Designing a minibinder for RBP-2_0

The binder covers a helical surface of RBP-2_0, a protein from Opiinae wasps, where nonpolar side chains lie among polar and charged ones. The starting minibinder has 90 residues and meets this surface mainly through its first and fourth helices. All structures here are computed, as is every verdict on whether a mutation helps binding; nothing was measured.

Target sequence: MGASTSLEEGFTLENMLEQTNRILREATEVITKCLEMEKRAVEDYEKLAVAQIESAFQTIQEKLSEISKRGAIARQCIDKKTSEFTAIRTTMKCNLLECYNKHDKAMEKLKNERSSVHNDASQFKIDAQKILENCLTSGDTLDCLRSHIGELAKQGSDLLKKFDALVKLEAEERIKWGKLVVQCDKRAIEETQKQATKIIQEIIKCCLVAESTLTE

Starting binder: SVDYARLVDVALDGAVRFLEEHGRPEQAARARRAQERARRDPTPEGHAASLKDLLETLQNVEIPDPGSAEAKELAQLLGIAAFFLMLIQM

In silico complex, binder last:
């Protein structure tokens, strides 16, 4: 079927141009929303990291509260370890942010593709407007438009293919990124909790030694 | 700045002539009404409404030989109408 029949070209052309109009409007909205989401994503992840740190330390705080009730010696043992707990909390925050940063680099190709699609759509609009202006000053505006519409349809079709590919890529990479970050966070939290448990064991040992000394 | 009032009118006039030349007076009358509507309401909304009406009219035109000059001209008019609608809605 050669370059397609005129009816098929017209029907395909109309569909492609409608989809290109959708892409130009939605691409701008999607890119703006993605940029807003990226700004919020860092802030939201920091809030999530703080919440994860607070949750991970809840059991530890409960244990420290129980130990503190034993008396002044127990509180002294806890006070000796205050700087180590602060260091662990800081390390956990840094590790969670590193989980985000490590996997955010994997999204760099997606960010570049968003910019490429936006630039192509903007350039298509500029090129199309130049053609329309030229046709308005030609001797036969309709004939001028008819002679260019096939190429404009091809360019619109190419943009549509790029936009559809971008939407698919975004969906796939967001799922992949989410799984990797969650796994990374889980490991970082487990390591930090292990370190905190070790410090609690040292506090308990401190209490036992001090109590043993007093009973002798 | 693009003169969409002129462009829309050119597309509608071309469609009316096409439909008359190829024996489709009912569709031509509908396209002419859309042209008159666009002239009365030269806002982006008015142009969009007239272009949508034109697209619906042209989409229902059946041409037996898809390789004919008539089919090519119809495809070009459909393309032009859809393209203007796209740009106006931006």

Each design is made from the best design so far and compared with it. Mutations are always in the binder.

1. Problem: Ala28, in helix 2, has no steady contact with the target, while Leu55, in helix 3, rests against target Glu14. What does Ala28Leu + Leu55Ala do? Solution: It comes out ahead in the prediction, and both mutations are kept. Neither new residue touches the target steadily, but the binder shifts and its Leu7 gains target Leu145. Removing a leucine from beside a charged group may allow a better fit, though either mutation could be responsible.

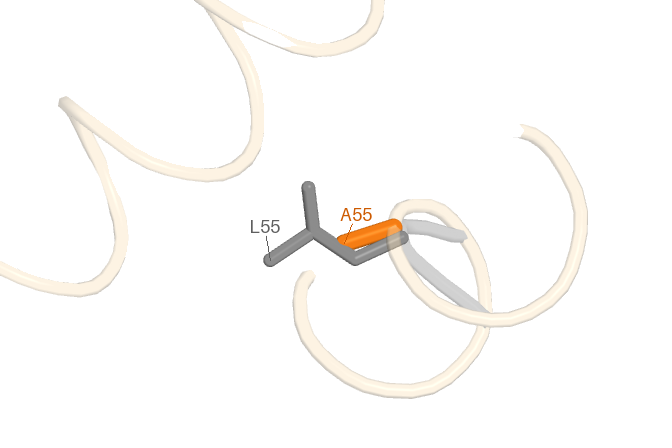
Leu55Ala, with the old side chain in gray and the new in orange; target residues, blue in the close-ups, are too distant to appear here. Dashes in these pictures mark polar contacts in a single prediction; the discussion ignores those that don't recur across predictions.

2. Problem: In helix 4, Leu77 grazes target Leu142, and Ile80 sits against target Leu145, Arg146 and Ile149. How does Leu77Phe + Ile80Leu fare? Solution: It scores far below the best design so far and is dropped. The model finds no reliable placement for the binder. Both positions stay hydrophobic, so the added bulk at 77 or the altered branching at 80 may be the trouble.

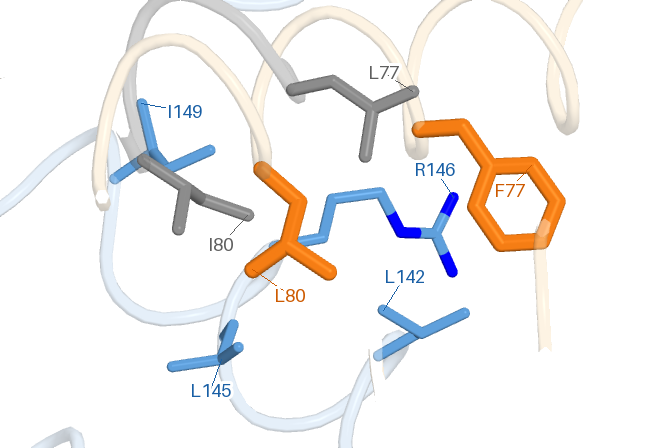
Ile80Leu and Leu77Phe with target Leu142, Leu145, Arg146 and Ile149.

3. Problem: Val2, in the opening loop, touches target Gln129 and Glu133. Leu7, in helix 1, nestles among target Leu132, Leu136 and Leu145. What follows from Val2Ile + Leu7Glu? Solution: Binding is far less likely, by the model, and the pair is discarded. No convincing complex forms. Burying a carboxylate among leucines is probably costly, although Val2Ile may contribute.

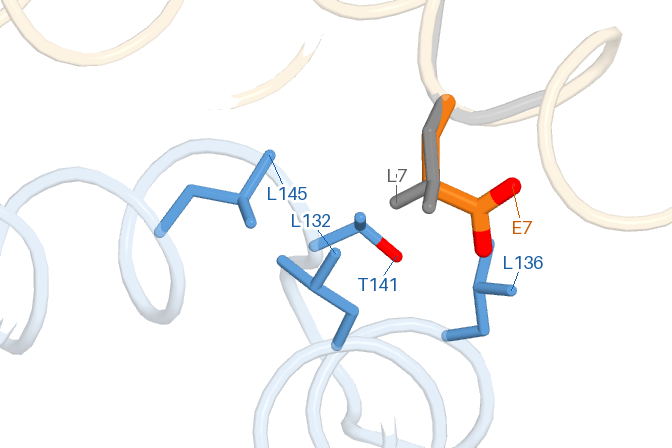
Leu7Glu with target Leu132, Leu136, Thr141 and Leu145.

4. Problem: Arg6, in helix 1, lies against target Leu136 and hydrogen-bonds to its backbone, while Leu7 meets the same three target leucines. How does Arg6Phe + Leu7Val compare? Solution: The design falls far behind in the prediction and is set aside. Its position on the target is uncertain. A phenylalanine side chain cannot supply that hydrogen bond, and valine may be too short to reach the leucines.

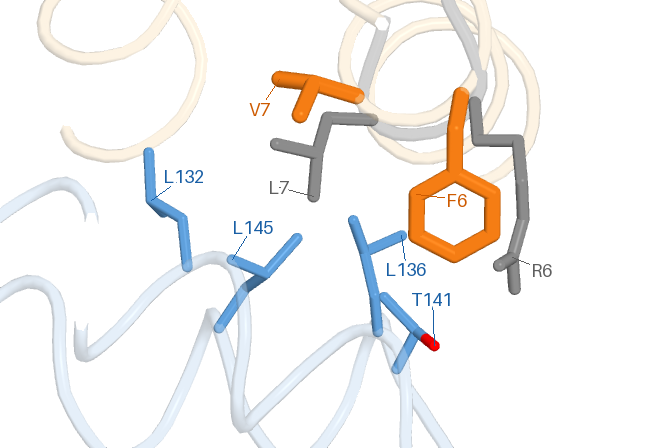
Leu7Val and Arg6Phe with target Leu132, Leu136, Thr141 and Leu145.

5. Problem: In the opening loop, Ser1 brushes target Glu133 and Asp3 brushes target Leu136. What is the effect of Ser1Asp + Asp3Trp? Solution: The pair scores far below the best design so far, which stands. No trustworthy binding arrangement emerges. Such light contacts explain little, though Asp1 could repel target Glu133 and tryptophan could crowd this edge.

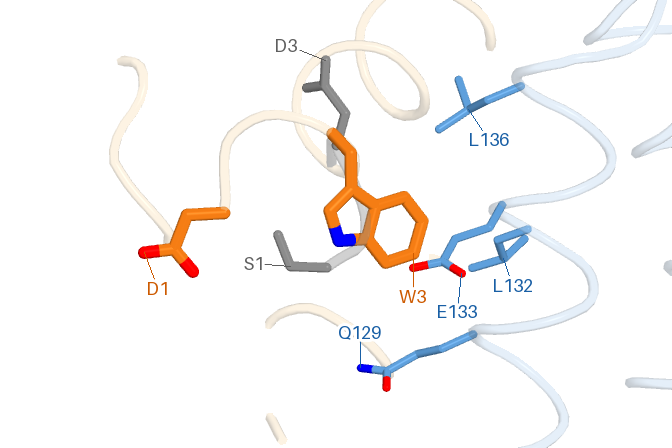
Asp3Trp and Ser1Asp with target Gln129, Leu132, Glu133 and Leu136.

6. Problem: In helix 4, Glu73 leans on target Arg146, and Phe83 fits among target Phe124, Ala128, Ile149 and Leu152. What happens with Glu73Met + Phe83Trp? Solution: By the model, it is much less likely to bind, so neither mutation stays. The binder cannot be placed with confidence. Tryptophan may overfill the hydrophobic hollow, and methionine gives up a negative charge beside the arginine.

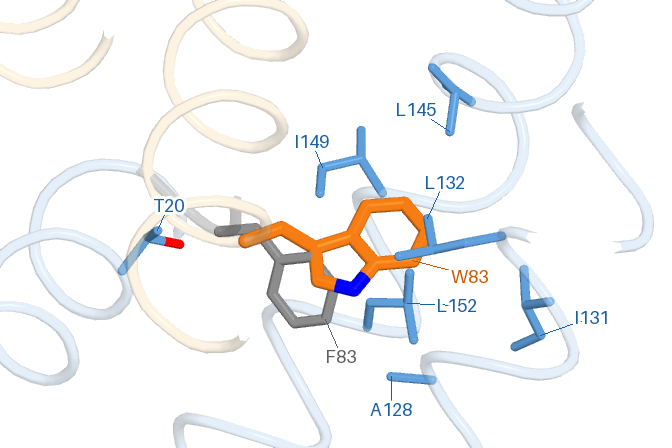
Phe83Trp with target residues including Ala128, Leu132, Ile149 and Leu152.

7. Problem: Glu73 contacts target Arg146, and Gly79, also in helix 4, lies just within reach of target Ile149. Where does Glu73Gln + Gly79Tyr land? Solution: It comes out behind in the prediction and is not kept. Gln73 only skims Arg146, while Tyr79 spreads over target Glu8, Phe11, Met16, Ile149 and Ala153. Added contact is no guarantee of improvement: the lost charge attraction may outweigh it, or the ring may sit awkwardly.

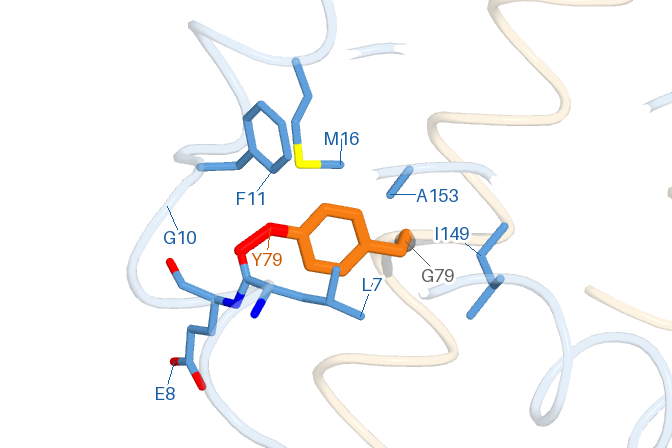
Gly79Tyr with target residues including Glu8, Phe11, Met16, Ile149 and Ala153.

8. Problem: Leu7 touches target Leu132, Leu136 and Leu145, and Ala82, in helix 4, touches target Thr20. What does Leu7Phe + Ala82Leu bring? Solution: The result scores far below the best design so far and is abandoned. No dependable complex is predicted. Both side chains grow where the proteins already meet, so crowding at either site is plausible.

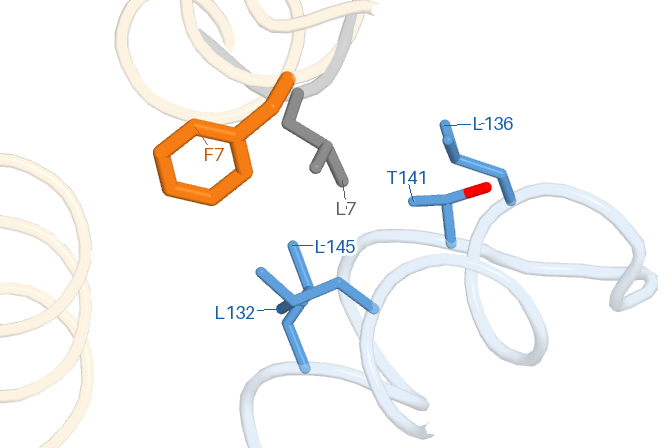
Leu7Phe with target Leu132, Leu136, Thr141 and Leu145.

9. Problem: Neither Val16, in helix 1, nor Pro66, in a loop, has a steady target contact. How does Val16Ile + Pro66Glu perform? Solution: It is more likely to bind, by the model, and both mutations carry forward. Ile16 remains out of contact, and Glu66 just grazes target Leu13. Elsewhere, binder Met86 gains target Leu159 while binder Met90 loses target Lys125. These contacts do not readily explain the gain, which may arise within the binder's own fold.

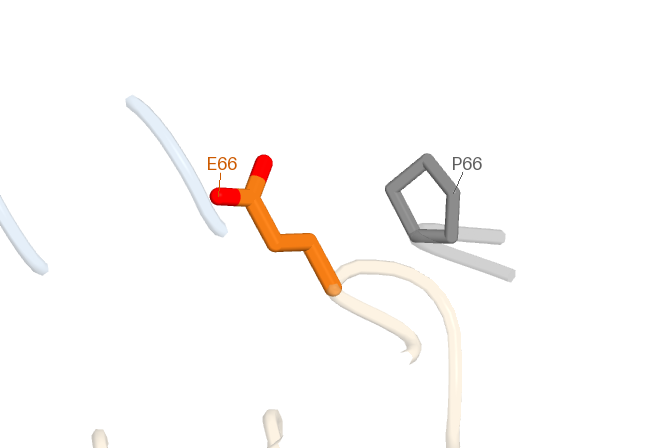
Pro66Glu, with no target residue near enough to be drawn.

10. Problem: Asp3 lightly touches target Leu136, and Leu7 still occupies the patch formed by target Leu132, Leu136 and Leu145. What comes of Asp3Trp + Leu7Val? Solution: The prediction puts it far behind, and the best design so far is unchanged. The binder finds no well-defined position. Each mutation has now appeared in two poorly scoring pairs, which casts suspicion on both without isolating either.

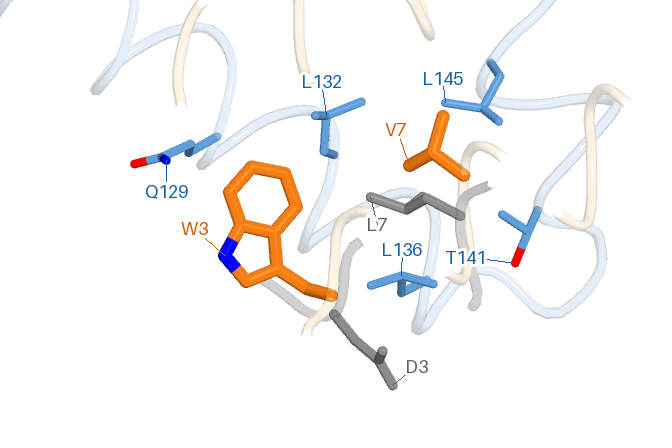
Leu7Val and Asp3Trp with target Gln129, Leu132, Leu136, Thr141 and Leu145.

11. Problem: In helix 4, Leu78 rests on target Thr20, and Gly79 has faint contact with target Thr20 and Ile149. How does Leu78Ser + Gly79Ile turn out? Solution: Binding becomes far less likely, by the model, and both mutations are dropped. The docking is too uncertain to give contacts. Serine removes nonpolar surface, and isoleucine may wedge the helices apart; tyrosine at 79 also belonged to a weaker-scoring design.

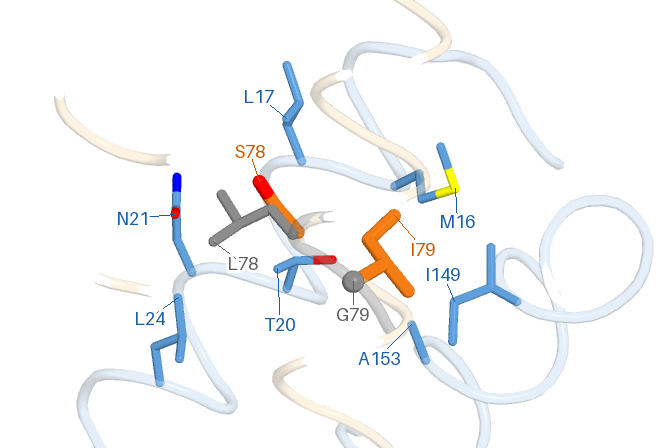
Gly79Ile and Leu78Ser with target residues including Leu17, Thr20, Leu24 and Ile149.

12. Problem: Asp3 skims target Leu136, and Gln59, in helix 3, skims target Asn21 and Leu24. What does Asp3Asn + Gln59Glu do? Solution: It scores below the best design so far and goes no further. Asn3 keeps the light contact, but the binder shifts, leaving Glu59 just touching target Glu14. Binder Met86 and Leu87 gain contacts, while Leu78 loses target Thr20, Ala82 loses target Leu24 and Met86 loses target Gly156. The new charge at 59 may favor a poorer seating of helix 4.

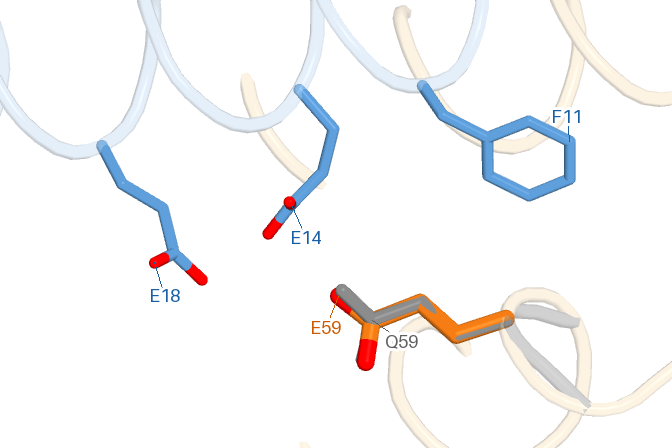
Gln59Glu with target Phe11, Glu14 and Glu18.

13. Problem: Gln59 lightly meets target Asn21 and Leu24, while Gln89, in helix 4, rests on target Thr28 and hydrogen-bonds to its side chain and backbone. How does Gln59Glu + Gln89Met compare? Solution: This pair comes out behind in the prediction and is discarded. The binder shifts, placing Glu59 against target Leu13 and Met89 against target Thr20 and Leu24. The hydrogen bonds from 89 are gone, and binder Leu78 and Ala82 lose the same partners as in design 12. That repetition points to the shared Gln59Glu, though losing the Thr28 anchor may matter too.

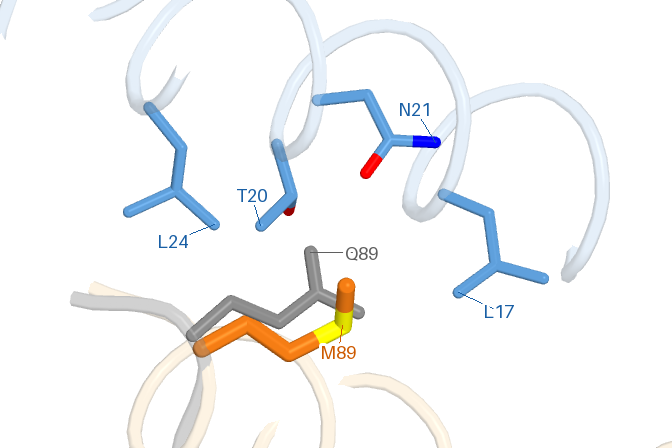
Gln89Met with target Leu17, Thr20, Asn21 and Leu24.

14. Problem: In helix 4, Phe83 contacts target Phe124, Ala128, Ile149 and Leu152, and Phe84 contacts target Leu132 and Leu145. What is the effect of Phe83Ile + Phe84Leu? Solution: The design scores above the best design so far and replaces it. Ile83 meets target Ile149, Leu152 and Ala153, and Leu84 keeps Leu132. Binder Met86 trades target Leu159 for Phe124, and binder Met90 regains target Lys125. Smaller hydrophobic side chains may let the helix settle more snugly, consistent with the poor showing of the design containing Trp83, although the credit cannot be divided.

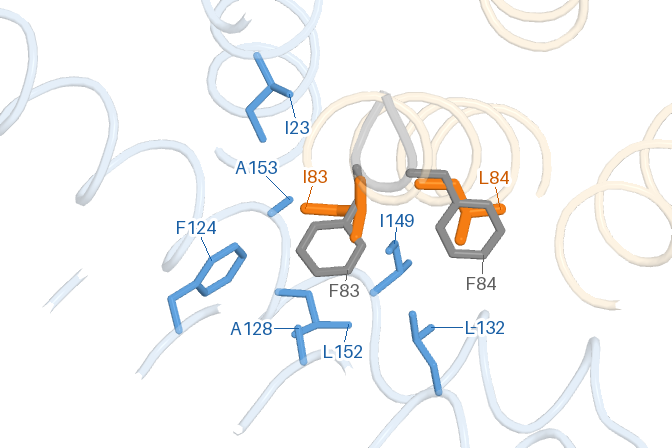
Phe83Ile and Phe84Leu with target residues including Phe124, Leu132, Ile149, Leu152 and Ala153.

15. Problem: Ala75, in helix 4, touches target Leu13 and Leu17, and the terminal Met90 lies against target Ala121, Phe124 and Lys125. What happens with Ala75Val + Met90Trp? Solution: It lands far behind in the prediction and is not adopted. Val75 adds target Met16, while Trp90 moves to target Ile31, Leu35, Val117, His118 and Phe163. The binder shifts and picks up other contacts, but its Val2 leaves target Glu133, and its Tyr4 and Arg6 lose hydrogen bonds to target Gln129 and Leu136. The added bulk may draw the binder away from those anchors.

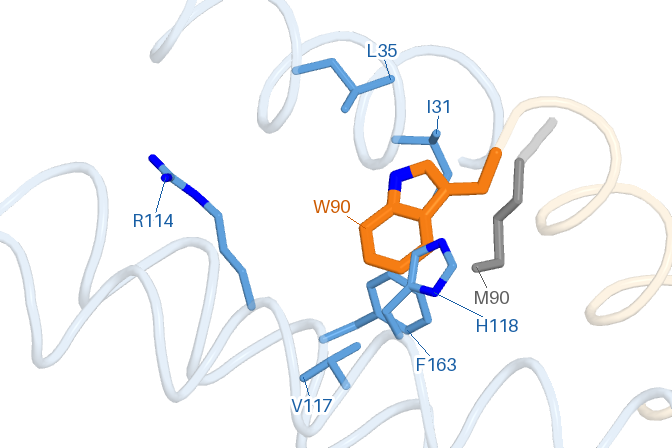
Met90Trp with target residues including Ile31, Leu35, Val117, His118 and Phe163.

Design 14 is the overall best, carrying Val16Ile + Ala28Leu + Leu55Ala + Pro66Glu + Phe83Ile + Phe84Leu. It scores far above the starting design, and its predicted interface is confident.

Final binder: SVDYARLVDVALDGAIRFLEEHGRPEQLARARRAQERARRDPTPEGHAASLKDLAETLQNVEIPDEGSAEAKELAQLLGIAAILLMLIQM

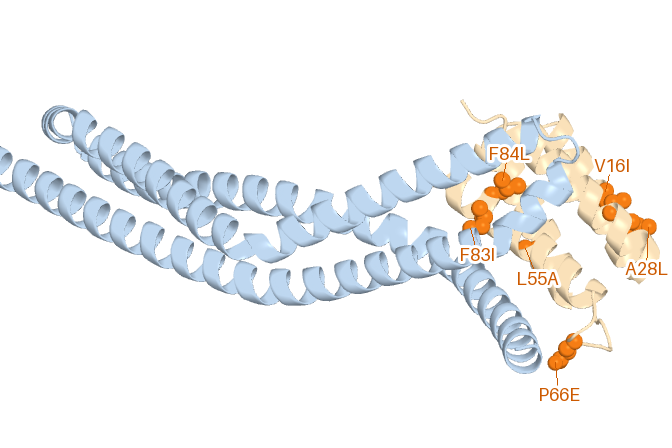
The final complex, with the target pale blue, the binder pale orange and side chains that differ from the start as orange spheres.

What does this target want from a binder? Since mutations came in pairs, preferences at single positions remain inferences. The predictions favor medium-sized hydrophobic side chains at the center: binder Leu7 against target Leu132, Leu136 and Leu145, and binder Ile80, Ile83 and Leu84 along target Leu145, Ile149, Leu152 and Leu132. Binder Leu78, Met86, Leu87 and Met90 extend that nonpolar face toward target Leu24 and Phe124, with small residues at 55, 75, 79 and 82.

Around the edge, the predictions favor polar partners. Binder Tyr4, Arg6, Gln59 and Gln89 hydrogen-bond to target Gln129, the Leu136 backbone, Asn21 and Thr28, respectively. Target Arg146 takes a salt bridge from binder Glu73 and hydrogen bonds from binder Gln76. The changes to avoid, by the model, are charge or altered size at 7, a negative charge at 59, loss of these polar anchors, and bulky additions at 3, 77, 79, 82, 83 or 90.